# Side-chain swaps in a minibinder against a glutaredoxin-related protein

The target was a glutaredoxin-related protein from Pseudomonadota, or possibly one domain of it.

Target sequence: MSKPVLFFANLCPDTAPFVAELARLEVDYESVEIMSSMANFKRFLTLRDQHPAFEQAKGNGYIGIPALLWADEQVVLDIHQLKDIFG

Starting sequence of the 90-residue binder: SKKKEKKALKKAKKILKSGDLEKAAKYIIKNFKKALKNGDSLFGLQLVEATVENASEKDTKKIIKLLKKRGDILLAEFIKTQLEEEKANQ

The site on the target combined a helical face, including M38, F41, K42, L45, R48 and D49, with loops bearing L11, C12, I34, M35 and I63. The starting binder met this largely nonpolar surface with helices 2, 3 and 5. All structures and binding effects described here were computed, and none was measured. Each variant was made from the best design so far, called the parent. Residues belong to the binder unless assigned to the target.

## 1. Positions 36 and 41

Computationally, the binder carrying L to Y at position 36 and S to N at position 41 bound far less favorably than the parent. In the parent, L36 lay against target I63 and made a backbone hydrogen bond to target R48, while S41 touched target L45 and hydrogen-bonded to target D49. The variant could not be placed reliably, perhaps because the larger side chains did not fit.

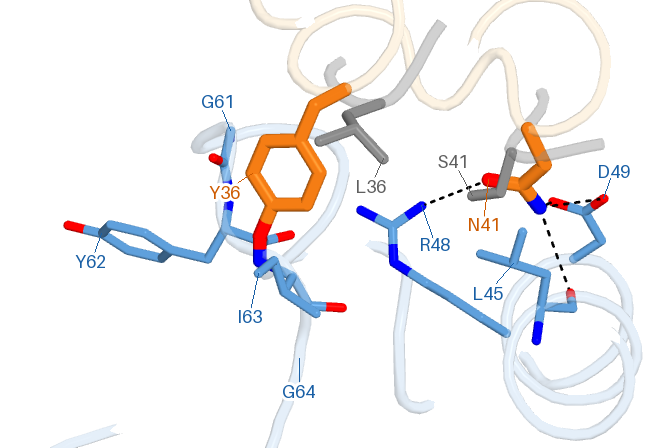
L to Y at position 36 and S to N at position 41 near target R48, D49 and I63, with old side chains gray, new ones orange and target residues blue. Only one of the repeated predictions is pictured each time, with dashes for its possible hydrogen bonds; the text follows the consensus of the predictions, so the two can differ.

## 2. Positions 37 and 42

With K to R at position 37 and L to R at position 42, the binder was predicted to underperform the parent. K37 had grazed target K58 and G59, whereas R37 grazed only the former. R42 lost the leucine's faint contact with target D49. Such marginal changes did not explain the decline.

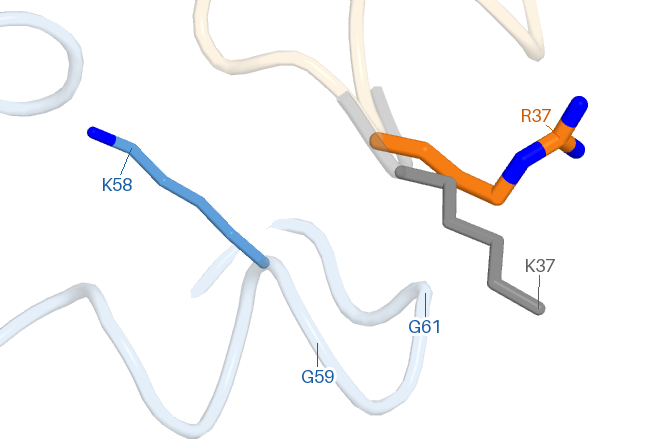
K to R at position 37, beside target K58, G59 and G61.

## 3. Positions 27 and 74

The variant with Y to F at position 27 and L to F at position 74 gained predicted affinity and became the parent. Neither residue at position 27 engaged the target steadily. F74, like the leucine, rested on target M35 and I63, and contacts appeared between L36 and target R48 and between E77 and target L11. An aromatic ring may have filled this nonpolar patch better, although the swaps were not separated.

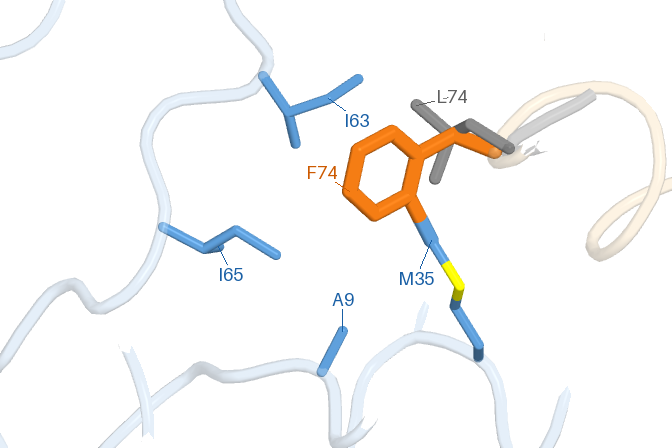
L to F at position 74, among target A9, M35, I63 and I65.

## 4. Positions 81 and 85

Modelled binding, given T to V at position 81 and E to F at position 85, dropped sharply. T81 and E85 had hydrogen-bonded to the backbone of target M35 and M38, respectively. Valine still touched target S37 and M38 but had no hydroxyl to offer, and F85 found no lasting contact. This stretch of target backbone probably needed polar partners.

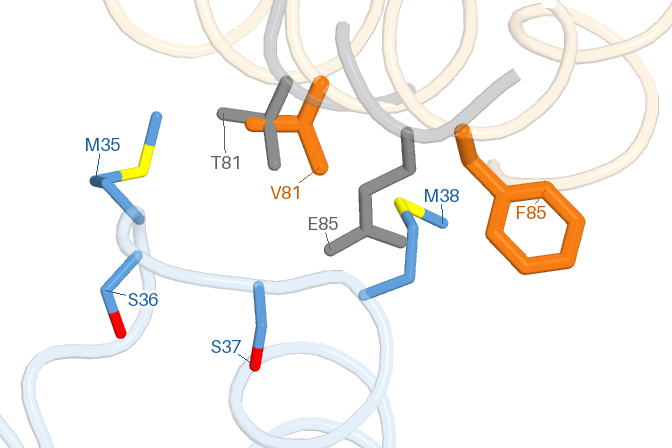
T to V at position 81 and E to F at position 85, along target M35 to M38.

## 5. Positions 48 and 82

A variant with V to I at position 48 and Q to A at position 82 was built from the parent. It was the stronger predicted binder and was carried forward. V48 had only brushed target M38, whereas the longer isoleucine reached target F41. A82 kept the glutamine's contact with target M38. Elsewhere, F74 picked up target C12, and L36 stopped packing against target R48. Either swap may have improved the nonpolar fit.

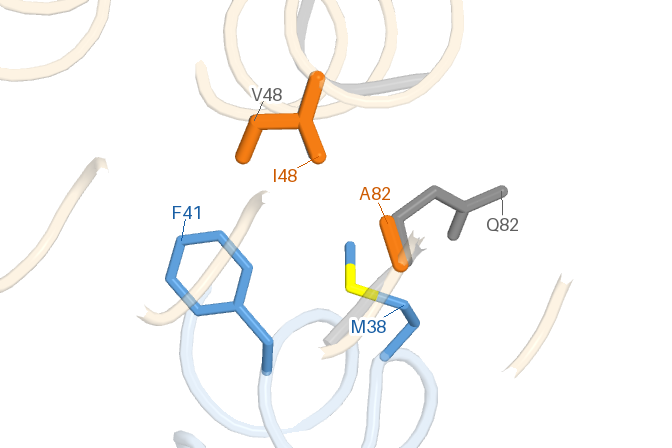
V to I at position 48 and Q to A at position 82, with target M38 and F41.

## 6. Positions 37 and 86

Where K to E at position 37 and E to M at position 86 were introduced, computed affinity was roughly preserved, and the parent was retained. E37 still skimmed target K58, and position 86 had no stable contact before or after. Charge reversal at this edge seemed tolerable.

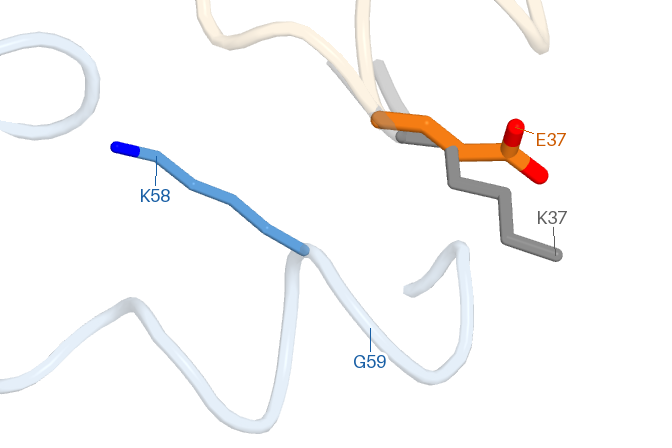
K to E at position 37, near target K58 and G59.

## 7. Positions 40 and 45

Computationally, the binder carrying D to R at position 40 and L to H at position 45 bound more favorably than the parent and replaced it. L45 had contacted target F41, K42 and L45. Histidine, a flat ring with polar nitrogens, lay against target M38, F41 and K42 and hydrogen-bonded to the backbone of that methionine. R40, like the aspartate, scarcely reached target D49, but may have relieved repulsion between like charges. L36, K37 and L42 gained packing with target R48, G61 and L45, respectively, while I48 left target F41.

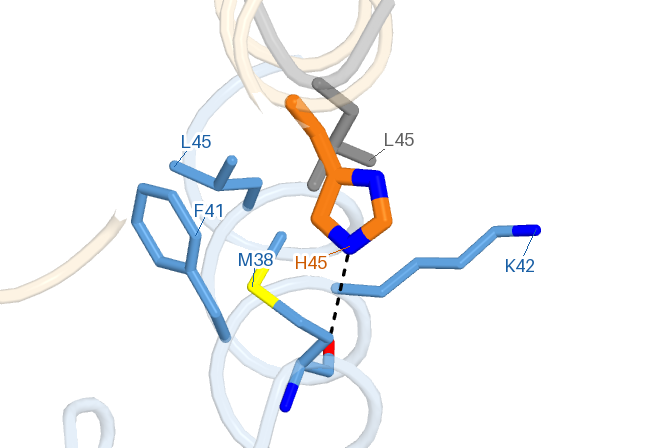
L to H at position 45, facing target M38, F41, K42 and L45.

## 8. Positions 37 and 74

With K to D at position 37 and F to W at position 74, the binder was predicted to fall far short of the parent. D37 loosened the lysine's contact with target G61. W74 retained the phenylalanine's partners, target L11, C12, M35 and I63, and added target A9 and I65. The wider contact may have reflected crowding, though the aspartate could also have been responsible.

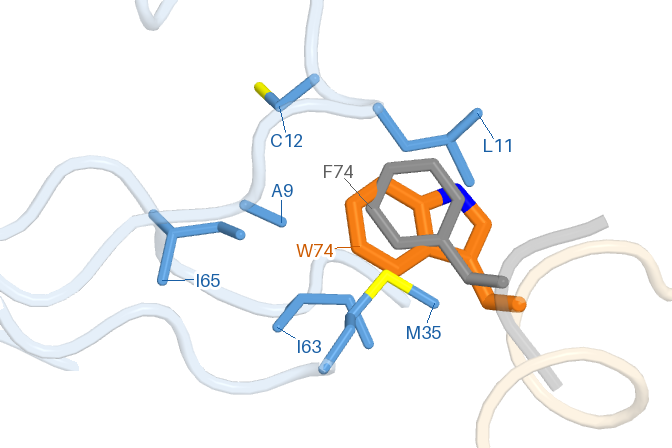
F to W at position 74, among target A9, L11, C12, M35, I63 and I65.

## 9. Positions 45 and 74

The variant with H to L at position 45 and F to L at position 74 lost much predicted affinity. Both swaps restored starting residues. L45 kept the histidine's packing but could not hydrogen-bond to the backbone of target M38, and L74 fell short of target L11 and C12. This suggested that H45, F74 or both had contributed to the earlier gains.

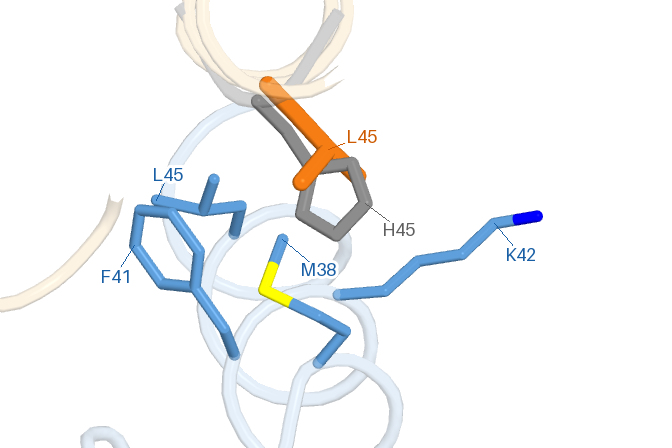
H to L at position 45, facing target M38, F41, K42 and L45.

## 10. Positions 40 and 77

Modelled binding, given R to H at position 40 and E to A at position 77, stayed about level, and neither swap was kept. H40 remained at the fringe of target D49. Alanine reduced the glutamate's packing against target M35 to a light touch, suggesting that this contact mattered little.

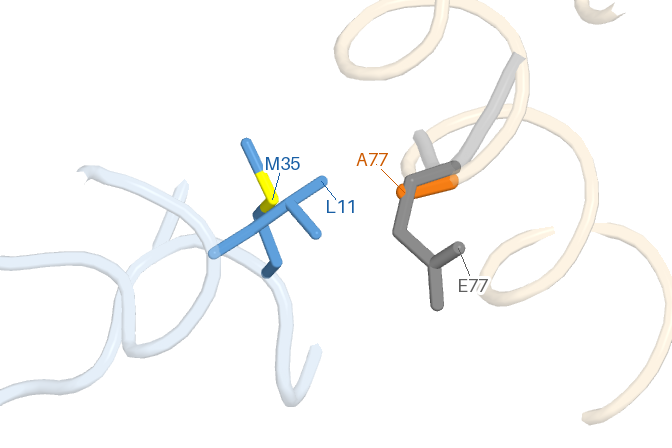
E to A at position 77, near target L11 and M35.

## 11. Positions 32 and 36

A variant with F to Y at position 32 and L to I at position 36 was built from the parent. It was by far the weaker predicted binder. F32 had rested on target F41, which tyrosine only grazed. I36 kept the backbone hydrogen bond to target R48 but shifted its packing from there to target I63, and H45 lost its hydrogen bond. Even an added hydroxyl or a moved branch could apparently disturb the fit.

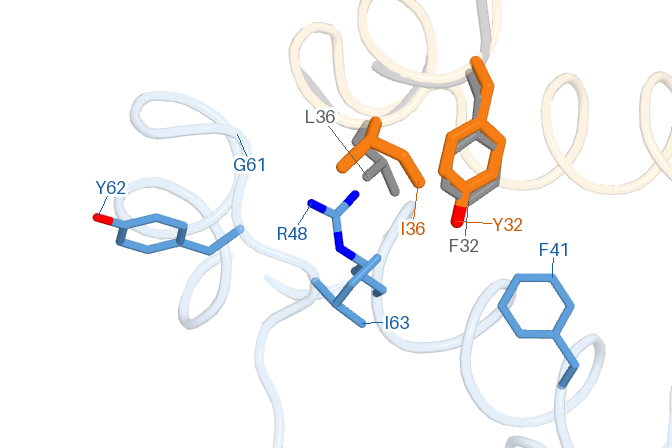
F to Y at position 32 and L to I at position 36, near target F41, R48 and I63.

## 12. Positions 37 and 82

Where K to R at position 37 and A to Y at position 82 were introduced, computed affinity fell steeply. The positions kept their respective partners, target G61 and M38, but H45 no longer hydrogen-bonded to the latter's backbone. The bulky tyrosine may have crowded that methionine, although its effect was not isolated.

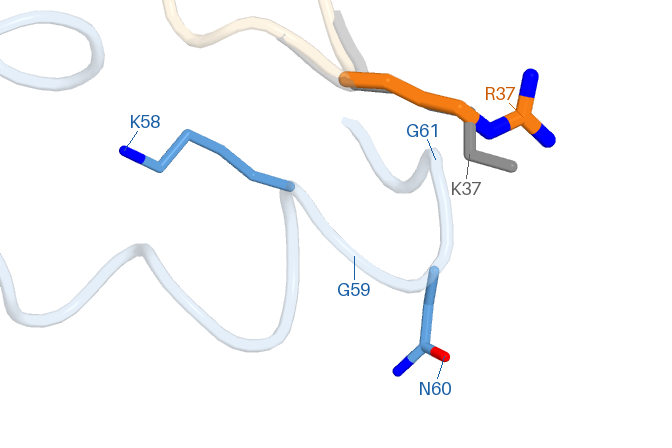
K to R at position 37, beside target K58 to G61.

## 13. Positions 36 and 74

Computationally, the binder carrying L to N at position 36 and F to L at position 74 bound much less favorably than the parent. N36 lost the packing and backbone hydrogen bond with target R48, while L74 gave up target L11 and C12. The packing of F32 and K37 and the hydrogen bond of H45 also disappeared, suggesting a general loosening.

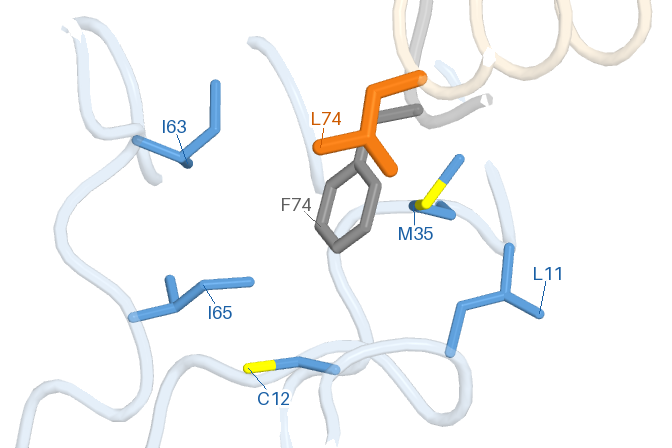
F to L at position 74, among target L11, C12, M35, I63 and I65.

## 14. Positions 36 and 42

With L to K at position 36 and L to I at position 42, the binder was predicted to underperform the parent greatly. L36 had engaged target R48, and L42 had touched target L45 and made a backbone hydrogen bond to target D49. No dependable binding arrangement emerged. A positive charge beside the target's arginine was one possible cause.

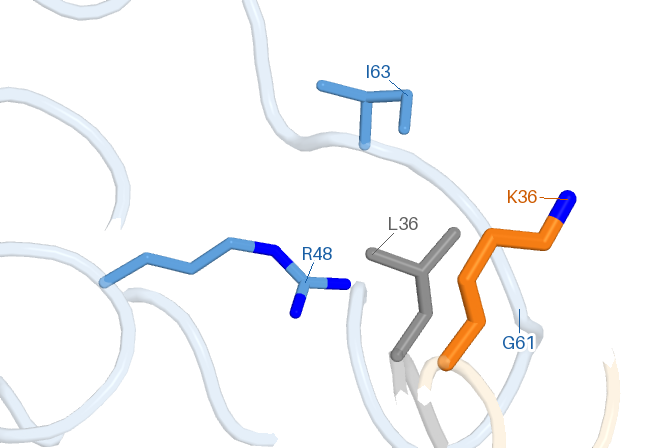
L to K at position 36, near target R48, G61 and I63.

## 15. Positions 32 and 41

The variant with F to R at position 32 and S to P at position 41 lost a great deal of predicted affinity. Its placement was uncertain, so its contacts could not be read. Arginine put a charge where a ring had met target F41, and proline lacked the hydroxyl and backbone NH with which serine could bond to target D49.

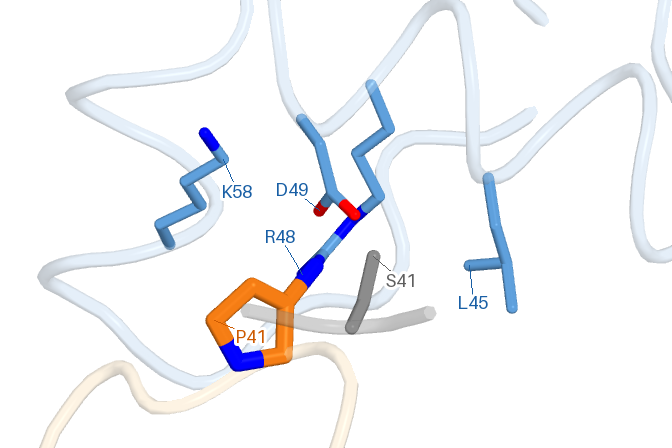
S to P at position 41, near target L45, R48, D49 and K58.

## 16. Positions 36 and 78

Modelled binding, given L to K at position 36 and F to W at position 78, dropped sharply. K36 kept the backbone hydrogen bond to target R48 but lost the packing. W78 covered target I34, M35, F41 and I63, as F78 had, and added a hydrogen bond to the backbone of target I34, while H45 lost its own. The new bond apparently could not offset the lysine, the larger ring or both.

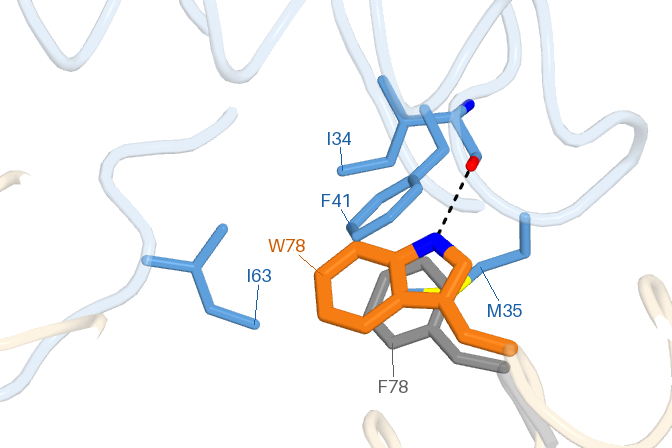
F to W at position 78, among target I34, M35, F41 and I63.

## 17. Positions 73 and 74

A variant with I to V at position 73 and F to K at position 74 was built from the parent. It was a much weaker predicted binder and could not be positioned with confidence. I73 had touched target L11, next to the nonpolar patch under F74. Burying a lysine there would probably be costly, and valine offered less reach.

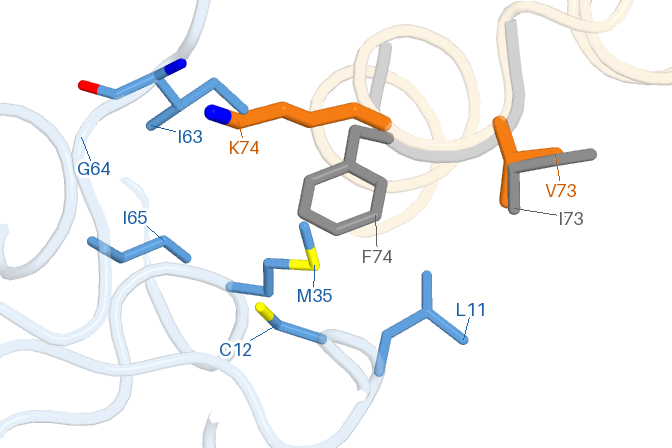
I to V at position 73 and F to K at position 74, overlaid on the parent's pose near target L11, C12, M35 and I63.

## 18. Positions 32 and 37

Where F to Y at position 32 and K to M at position 37 were introduced, computed affinity fell far below the parent's. Packing against target F41 and G61, respectively, faded to glancing contact. Tyrosine had behaved similarly in variant 11, suggesting that its hydroxyl suited this position poorly, though it was never tried alone.

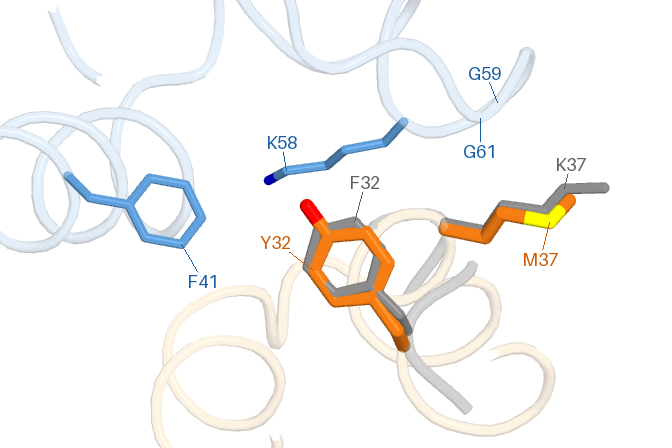
F to Y at position 32 and K to M at position 37, near target F41, K58, G59 and G61.

## The final design and what the target favored

Variant 7 was the best design, with a confidently modelled interface and far better predicted binding than the start. It carried Y to F at position 27, D to R at 40, L to H at 45, V to I at 48, L to F at 74 and Q to A at 82.

Final sequence: SKKKEKKALKKAKKILKSGDLEKAAKFIIKNFKKALKNGRSLFGHQLIEATVENASEKDTKKIIKLLKKRGDIFLAEFIKTALEEEKANQ

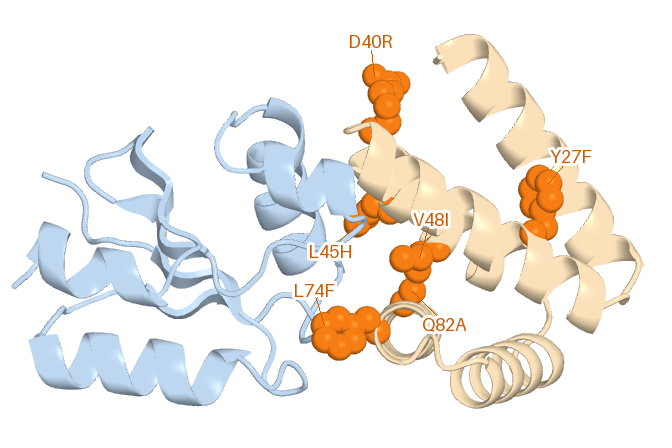
The final complex, with the target pale blue, the binder pale orange and side chains that differ from the start as orange spheres.

Because swaps came in pairs, preferences at single positions remained inferences. The predictions favored a nonpolar center, with phenylalanines at 32, 74 and 78 covering target F41, M35, I63 and their neighbors. Around it they favored leucine at 36 against target R48, and isoleucine at 48 and a small residue at 82 beside target M38. They also favored hydrogen-bonding side chains: serine at 41 for target D49, and histidine at 45, threonine at 81 and glutamate at 85 for the backbone of target M35 and M38. Positions 40, 77 and 86 tolerated some change, as did 37 when given glutamate.

The predictions argued against replacing L36 or S41, placing polar or charged groups at 32 or 74, and making 81 and 85 nonpolar. Variants with tryptophan at 74 or 78 or tyrosine at 82 also fared poorly, even when the larger ring added contacts.